The target was an archaeal 2-phospho-L-lactate guanylyltransferase: MDPDNNGFIGSEGQVGRRYPEAGGDSLTGNLAIIPVKGLVESKSRLARSLSPEDKEKLILALLEDVLAAVKESQLFSRVLVVSPDPNVEKEANLPHGTFLHQEGQGLNAGIRQSTLFAMREKASSVAVLLADIPMLEPRDLKELYSVGGPAEKVILAPSMKGGTNVMVREPPNIIAPAYGRWSFSTHLRAAQKTGFAVYSISNPRLSFDVDTLEDLIALARKDPHGKTRTAKCLQEMTLLHVLARSSK

The starting design was a 64-residue minibinder: EPTVIFKITRKRLPGGGAVNEIEIRMRRGTVTDEELKRFYQRIRKAFMAALDFADETRFILSLD

The site centred on an exposed target strand, V198 to S202, which paired backbone to backbone with the binder's first strand. On one side, the binder reached the target's E143 and V147; on the other, its helix and following loop met the target's L188 and R189. All structures and changes in binding described here came from computation, not experiment.

## Position 43

Applied to this binder, I to Q at position 43 was predicted to benefit binding. The isoleucine, on the binder's helix, had made no steady contact, whereas glutamine hydrogen-bonded to the target's S200 and S202. An amide probably suited these hydroxyls better than a hydrocarbon did, enough to outweigh some lost packing and the loss of binder D52's salt bridge to target R189. This variant became the baseline.

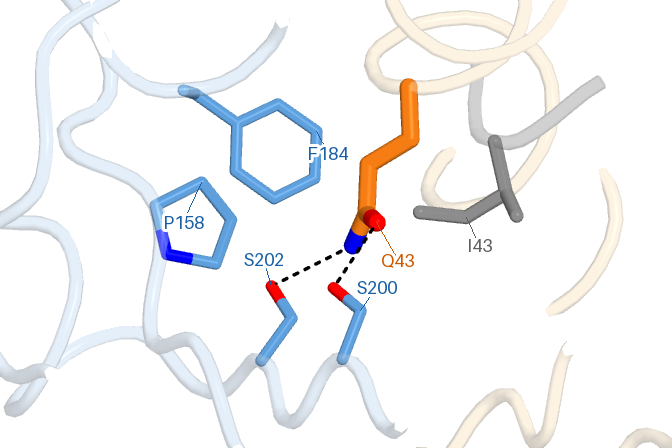
I to Q at position 43 near target P158, F184, S200 and S202, with the old binder laid onto the new pose (old side chain gray, new orange, target residues blue). Only one of the repeated predictions is pictured each time, with dashes for its possible hydrogen bonds; the text follows the consensus of the predictions, so the two can differ.

## Position 4

With V to I at position 4, the binder appeared in the model to outbind the baseline. Both residues made the same backbone hydrogen bond from the first strand to target S202. Elsewhere, binder P2, I8 and F39 gained packing against target P204, Q192 and N203, respectively, while two hydrogen bonds disappeared. The larger β-branched side chain may have adjusted how the strand sat. The replacement was kept.

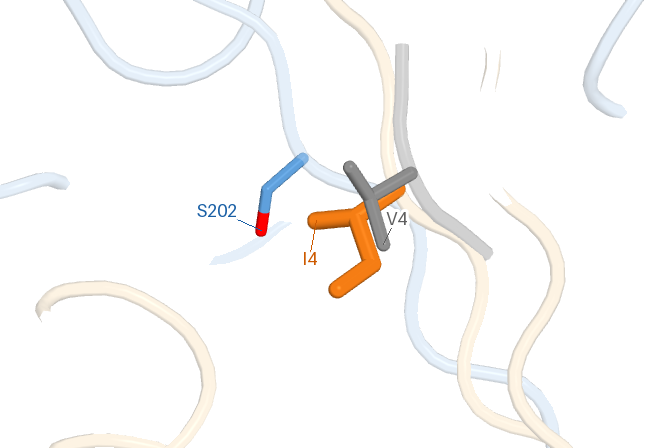
V to I at position 4, beside target S202.

## Position 6

Replacing F with W at position 6 gave a much worse predicted binder. Tryptophan preserved this strand residue's backbone bond and packing with target S200, but binder Q43 lost its bond to S202, and P2 and F39 lost their packing. The bulkier ring probably disturbed its neighbours' fit. Phenylalanine stayed.

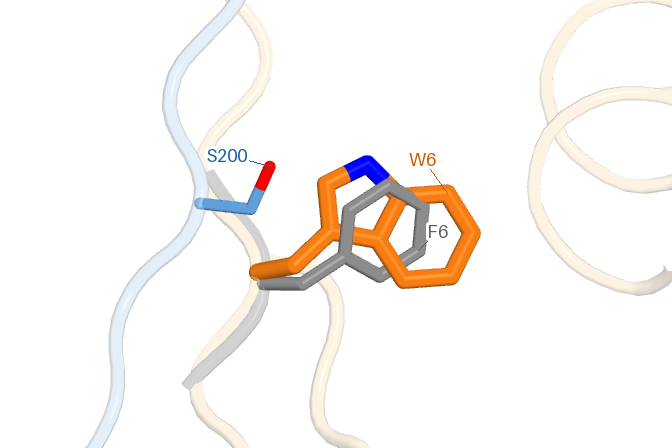
F to W at position 6, beside target S200.

## Positions 39 and 50

Together, F to H at position 39 and A to I at position 50 were predicted to be highly detrimental. On the binder's helix, F39 had packed against target N203, while A50 had nestled against F184 and S185. The variant had no reliable pose. Isoleucine may have crowded the alanine's space, but the two effects could not be separated, and neither replacement was kept.

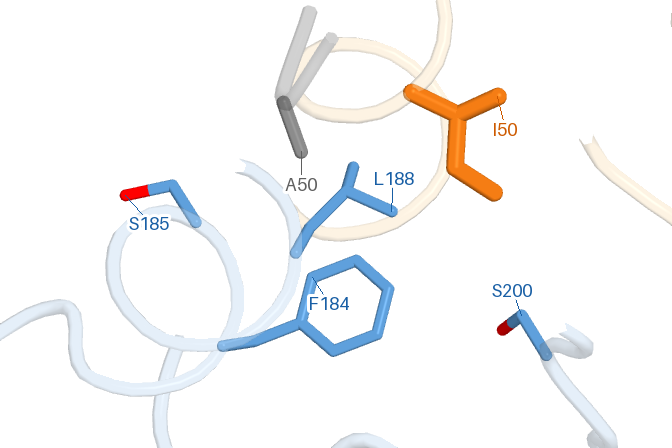
A to I at position 50, with target F184, S185, L188 and S200.

## Positions 5 and 52

With I to K at position 5 and D to K at position 52, the binder was expected to fall far below the baseline. I5, on the first strand, had packed against target I201, and D52, in a loop, against R189. No dependable pose emerged. Positive charge could have been unwelcome beside either the hydrophobic isoleucine or the arginine. Both replacements were dropped.

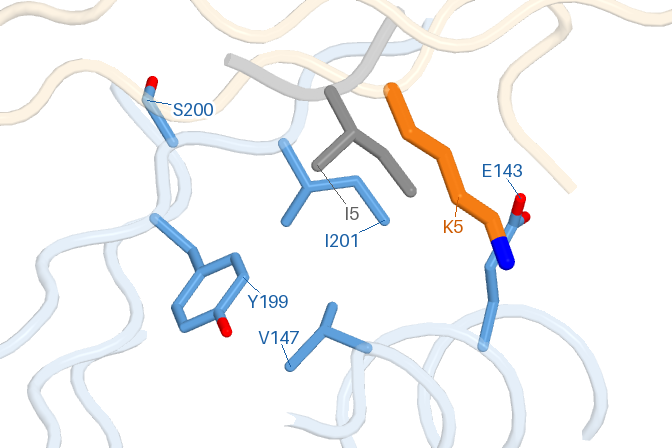
I to K at position 5 near target E143, V147, Y199, S200 and I201, with the variant laid onto the earlier design's pose.

## Positions 2 and 39

P to Y at position 2, combined with F to Y at position 39, made a worse predicted binder. Near the binder's N-terminus, Y2 touched target N203 as well as the P204 that proline had contacted. Y39, however, found no steady partner, and binder F6 lost its packing on S200. The tyrosines may have competed for one patch. The baseline stood.

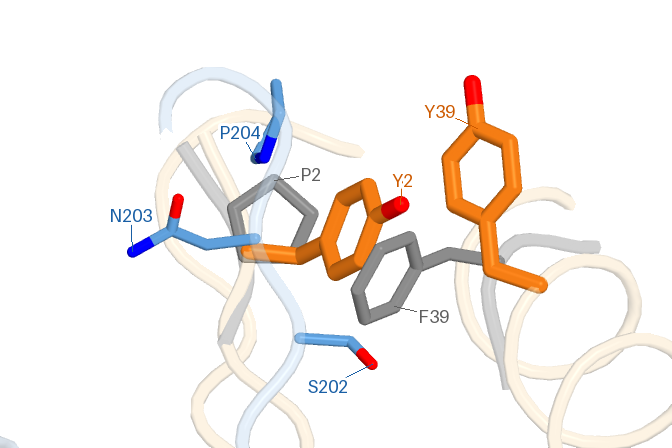
P to Y at position 2 and F to Y at position 39, with target S202, N203 and P204.

## Position 43 again

Q to E at position 43 was predicted to harm binding severely. Glutamine had hydrogen-bonded to target S202 and packed against it; glutamate only grazed it, and binder P2, I8 and F39 lost packing too. The two side chains are nearly the same shape, so the likely problem was partly burying a charge, or losing the amide's hydrogen-bond donor. Glutamine was retained.

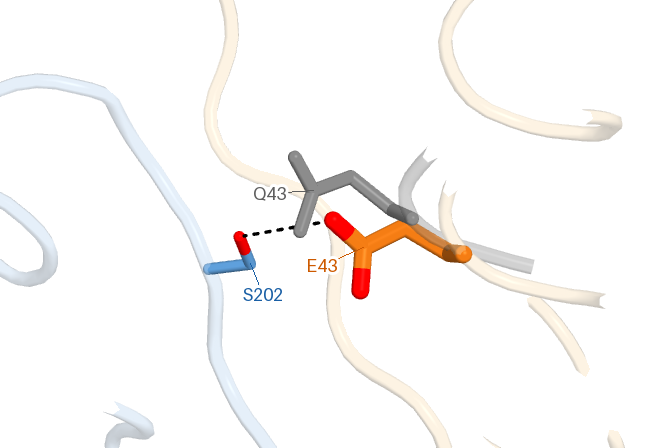
Q to E at position 43, beside target S202.

## Position 3

With T to H at position 3, the modelled binder badly underperformed the baseline. Threonine had packed against target I201 and N203, and with histidine the binder could not be placed with confidence. A small, β-branched residue probably suited the start of this strand better than an imidazole ring. Threonine stayed.

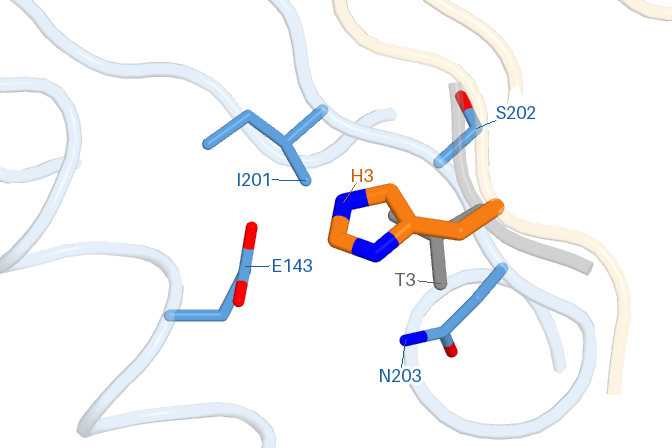
T to H at position 3, with target E143, I201, S202 and N203.

## Positions 39 and 46

F to Y at position 39, this time with A to P at position 46, produced a better predicted binder. Where phenylalanine had only packed on target N203, tyrosine also reached P204 and hydrogen-bonded to the N203 backbone, presumably through its hydroxyl. Neither residue at 46 contacted the target steadily, although proline could have reshaped the helix. The credit could not be divided, and both replacements entered the baseline.

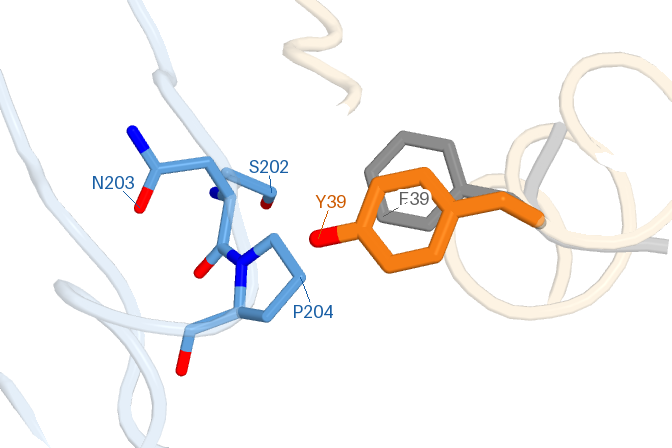
F to Y at position 39, with target S202, N203 and P204.

## Positions 1 and 51

Applied together, E to N at position 1 and L to F at position 51 were predicted to be strongly detrimental. At the N-terminus, asparagine kept the contact with target P204 but lost R205, a natural partner for an acid. In the loop after the helix, leucine had packed on target L188 and made a backbone bond to R189; phenylalanine met Q192 instead. Binder P2 and Y39 also lost packing. Either replacement could have been responsible, and neither was kept.

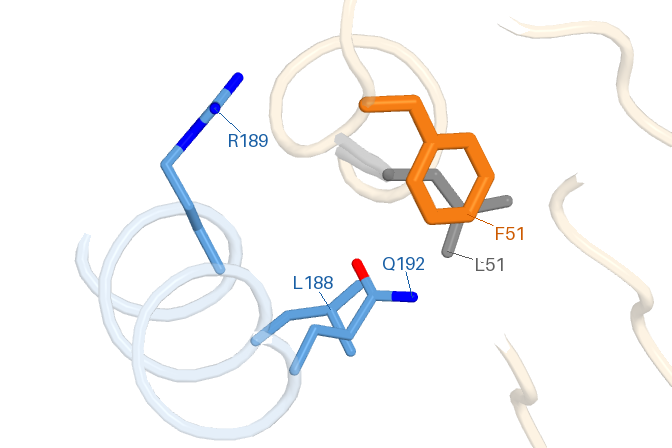
L to F at position 51, with target L188, R189 and Q192.

## Position 47

With F to W at position 47, the binder was computed to fall well short of the baseline. Tryptophan kept this helix residue's contacts with target L188 and S200 and added F184. Yet binder Y39 lost its hydrogen bond and packing with N203, and P2 left P204. The larger ring may have levered the helix out of position, so it was discarded.

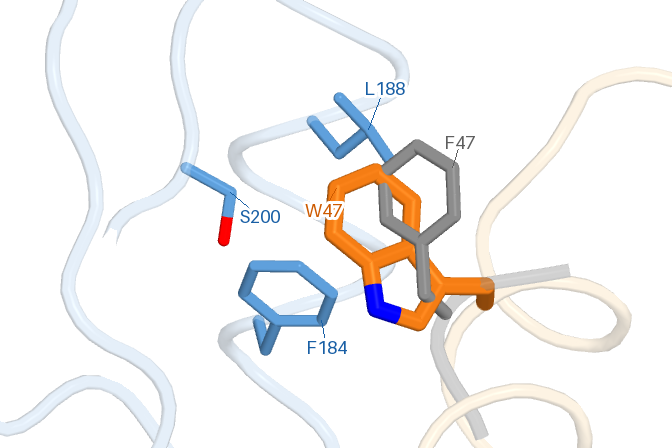
F to W at position 47, with target F184, L188 and S200.

## Position 25

R to M at position 25 left predicted binding about the same. From the binder's second strand, arginine had hydrogen-bonded to the backbone of target V147, while methionine made no lasting contact. That bond had come and gone in earlier variants and probably contributed little. The baseline kept arginine.

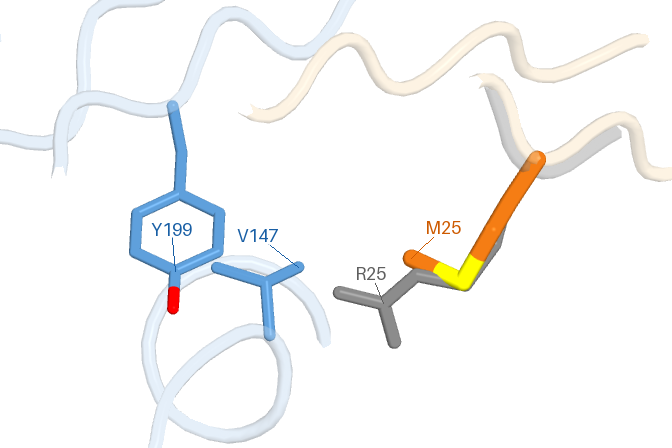
R to M at position 25, with target V147 and Y199.

## Position 4 again

I to K at position 4 was predicted to be very damaging. Isoleucine had made a backbone bond to target S202, and the lysine variant yielded no trustworthy pose. Lysine has the same backbone atoms, so the strand probably depended on the hydrophobic, β-branched character shared by valine and isoleucine. Isoleucine remained.

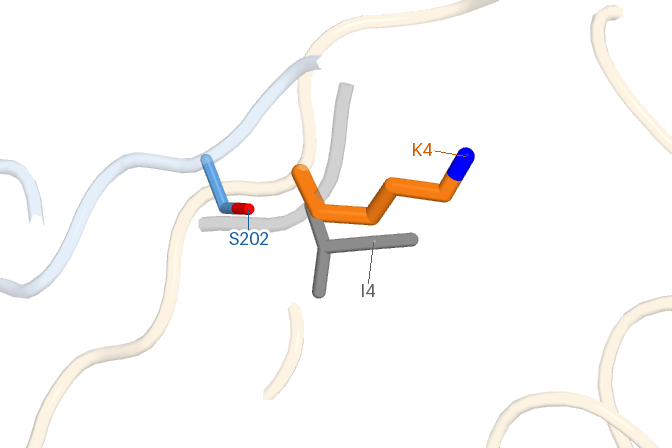
I to K at position 4, beside target S202.

## Positions 41 and 52

With Q to E at position 41 and D to G at position 52, the binder was expected to underperform the baseline. Position 41, on the helix, had no steady target contact either way. Glycine gave up D52's packing on target R189 and its backbone bond to Q192. A looser loop was a plausible cause, though the added charge at 41 could not be excluded. Both were dropped.

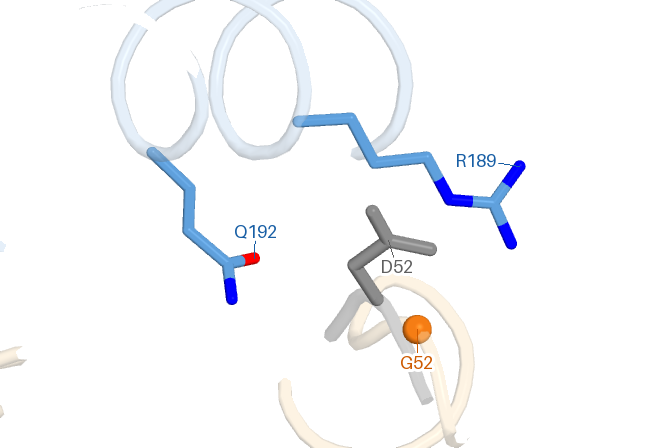
D to G at position 52, with target R189 and Q192.

## Positions 47 and 60

F to I at position 47, paired with I to T at position 60, gave a better predicted binder. Isoleucine packed on target F184 in place of the ring's contacts with L188 and S200. Binder P46 gained F184, A50 exchanged F184 for L188, and T9 reached A197, although I8 and A49 each lost a contact. A smaller side chain may have let the helix settle differently. Position 60, on the third strand, had no steady contact before or after, but could have acted through the fold. Both were carried forward.

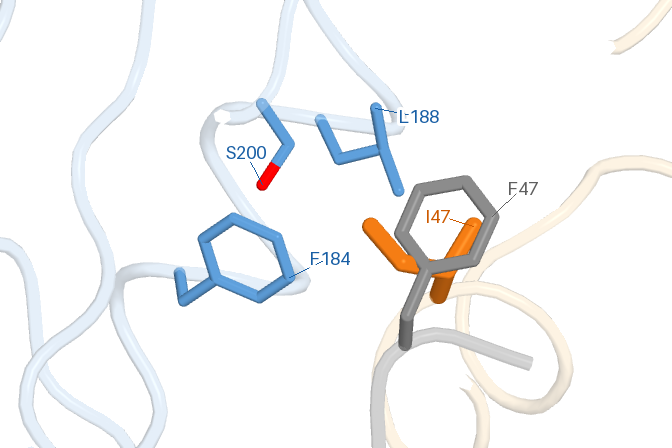
F to I at position 47, with target F184, L188 and S200.

## Position 39 again

Y to T at position 39 was predicted to weaken binding greatly. Tyrosine had packed against target N203 and bonded to its backbone. Threonine did neither, probably because its hydroxyl sat on too short a side chain. A new salt bridge from binder E1 to target R205 did not compensate, and tyrosine stayed.

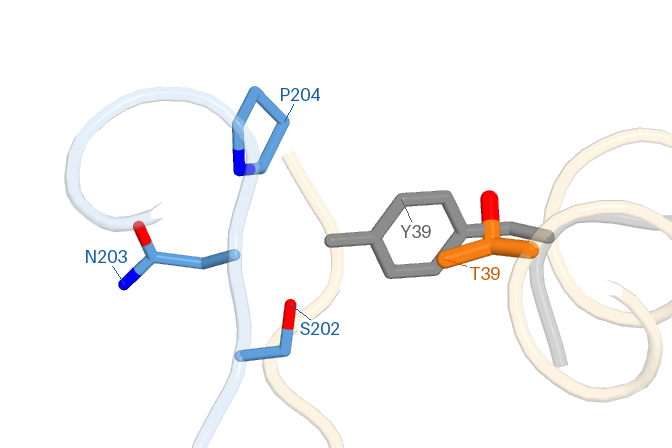
Y to T at position 39, with target S202, N203 and P204.

## What the predictions favored

The best design carried I4, Y39, Q43, P46, I47 and T60. It had a confidently modelled interface and was predicted to bind far better than the start: EPTIIFKITRKRLPGGGAVNEIEIRMRRGTVTDEELKRYYQRQRKPIMAALDFADETRFTLSLD

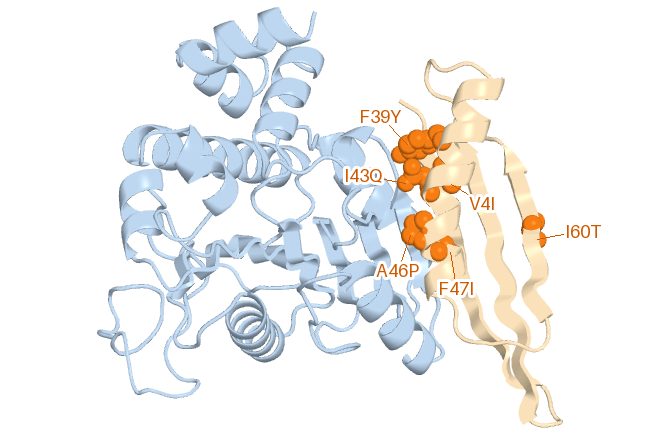
The whole final complex, with the target pale blue, the binder pale orange and side chains that differ from the start as orange spheres.

The predictions favored a binder strand whose positions 4, 6 and 8 paired with the backbone of target S202, S200 and V198. Isoleucine did best at 4, and phenylalanine and threonine were preferred at 6 and 3. Alongside, hydrophobic I5 covered target V147 and I201, and R27 formed a salt bridge with E143.

On the binder's helix, they favored a neutral amide at 43 facing target S202, and a tyrosine at 39 long enough to reach N203. Modest nonpolar residues at 46, 47 and 50 lay against the target helix bearing F184 and L188, although these positions were mostly changed in pairs. The clearest things to avoid were tryptophan at 6 or 47, histidine at 3, lysine at 4, glutamate at 43 and threonine at 39.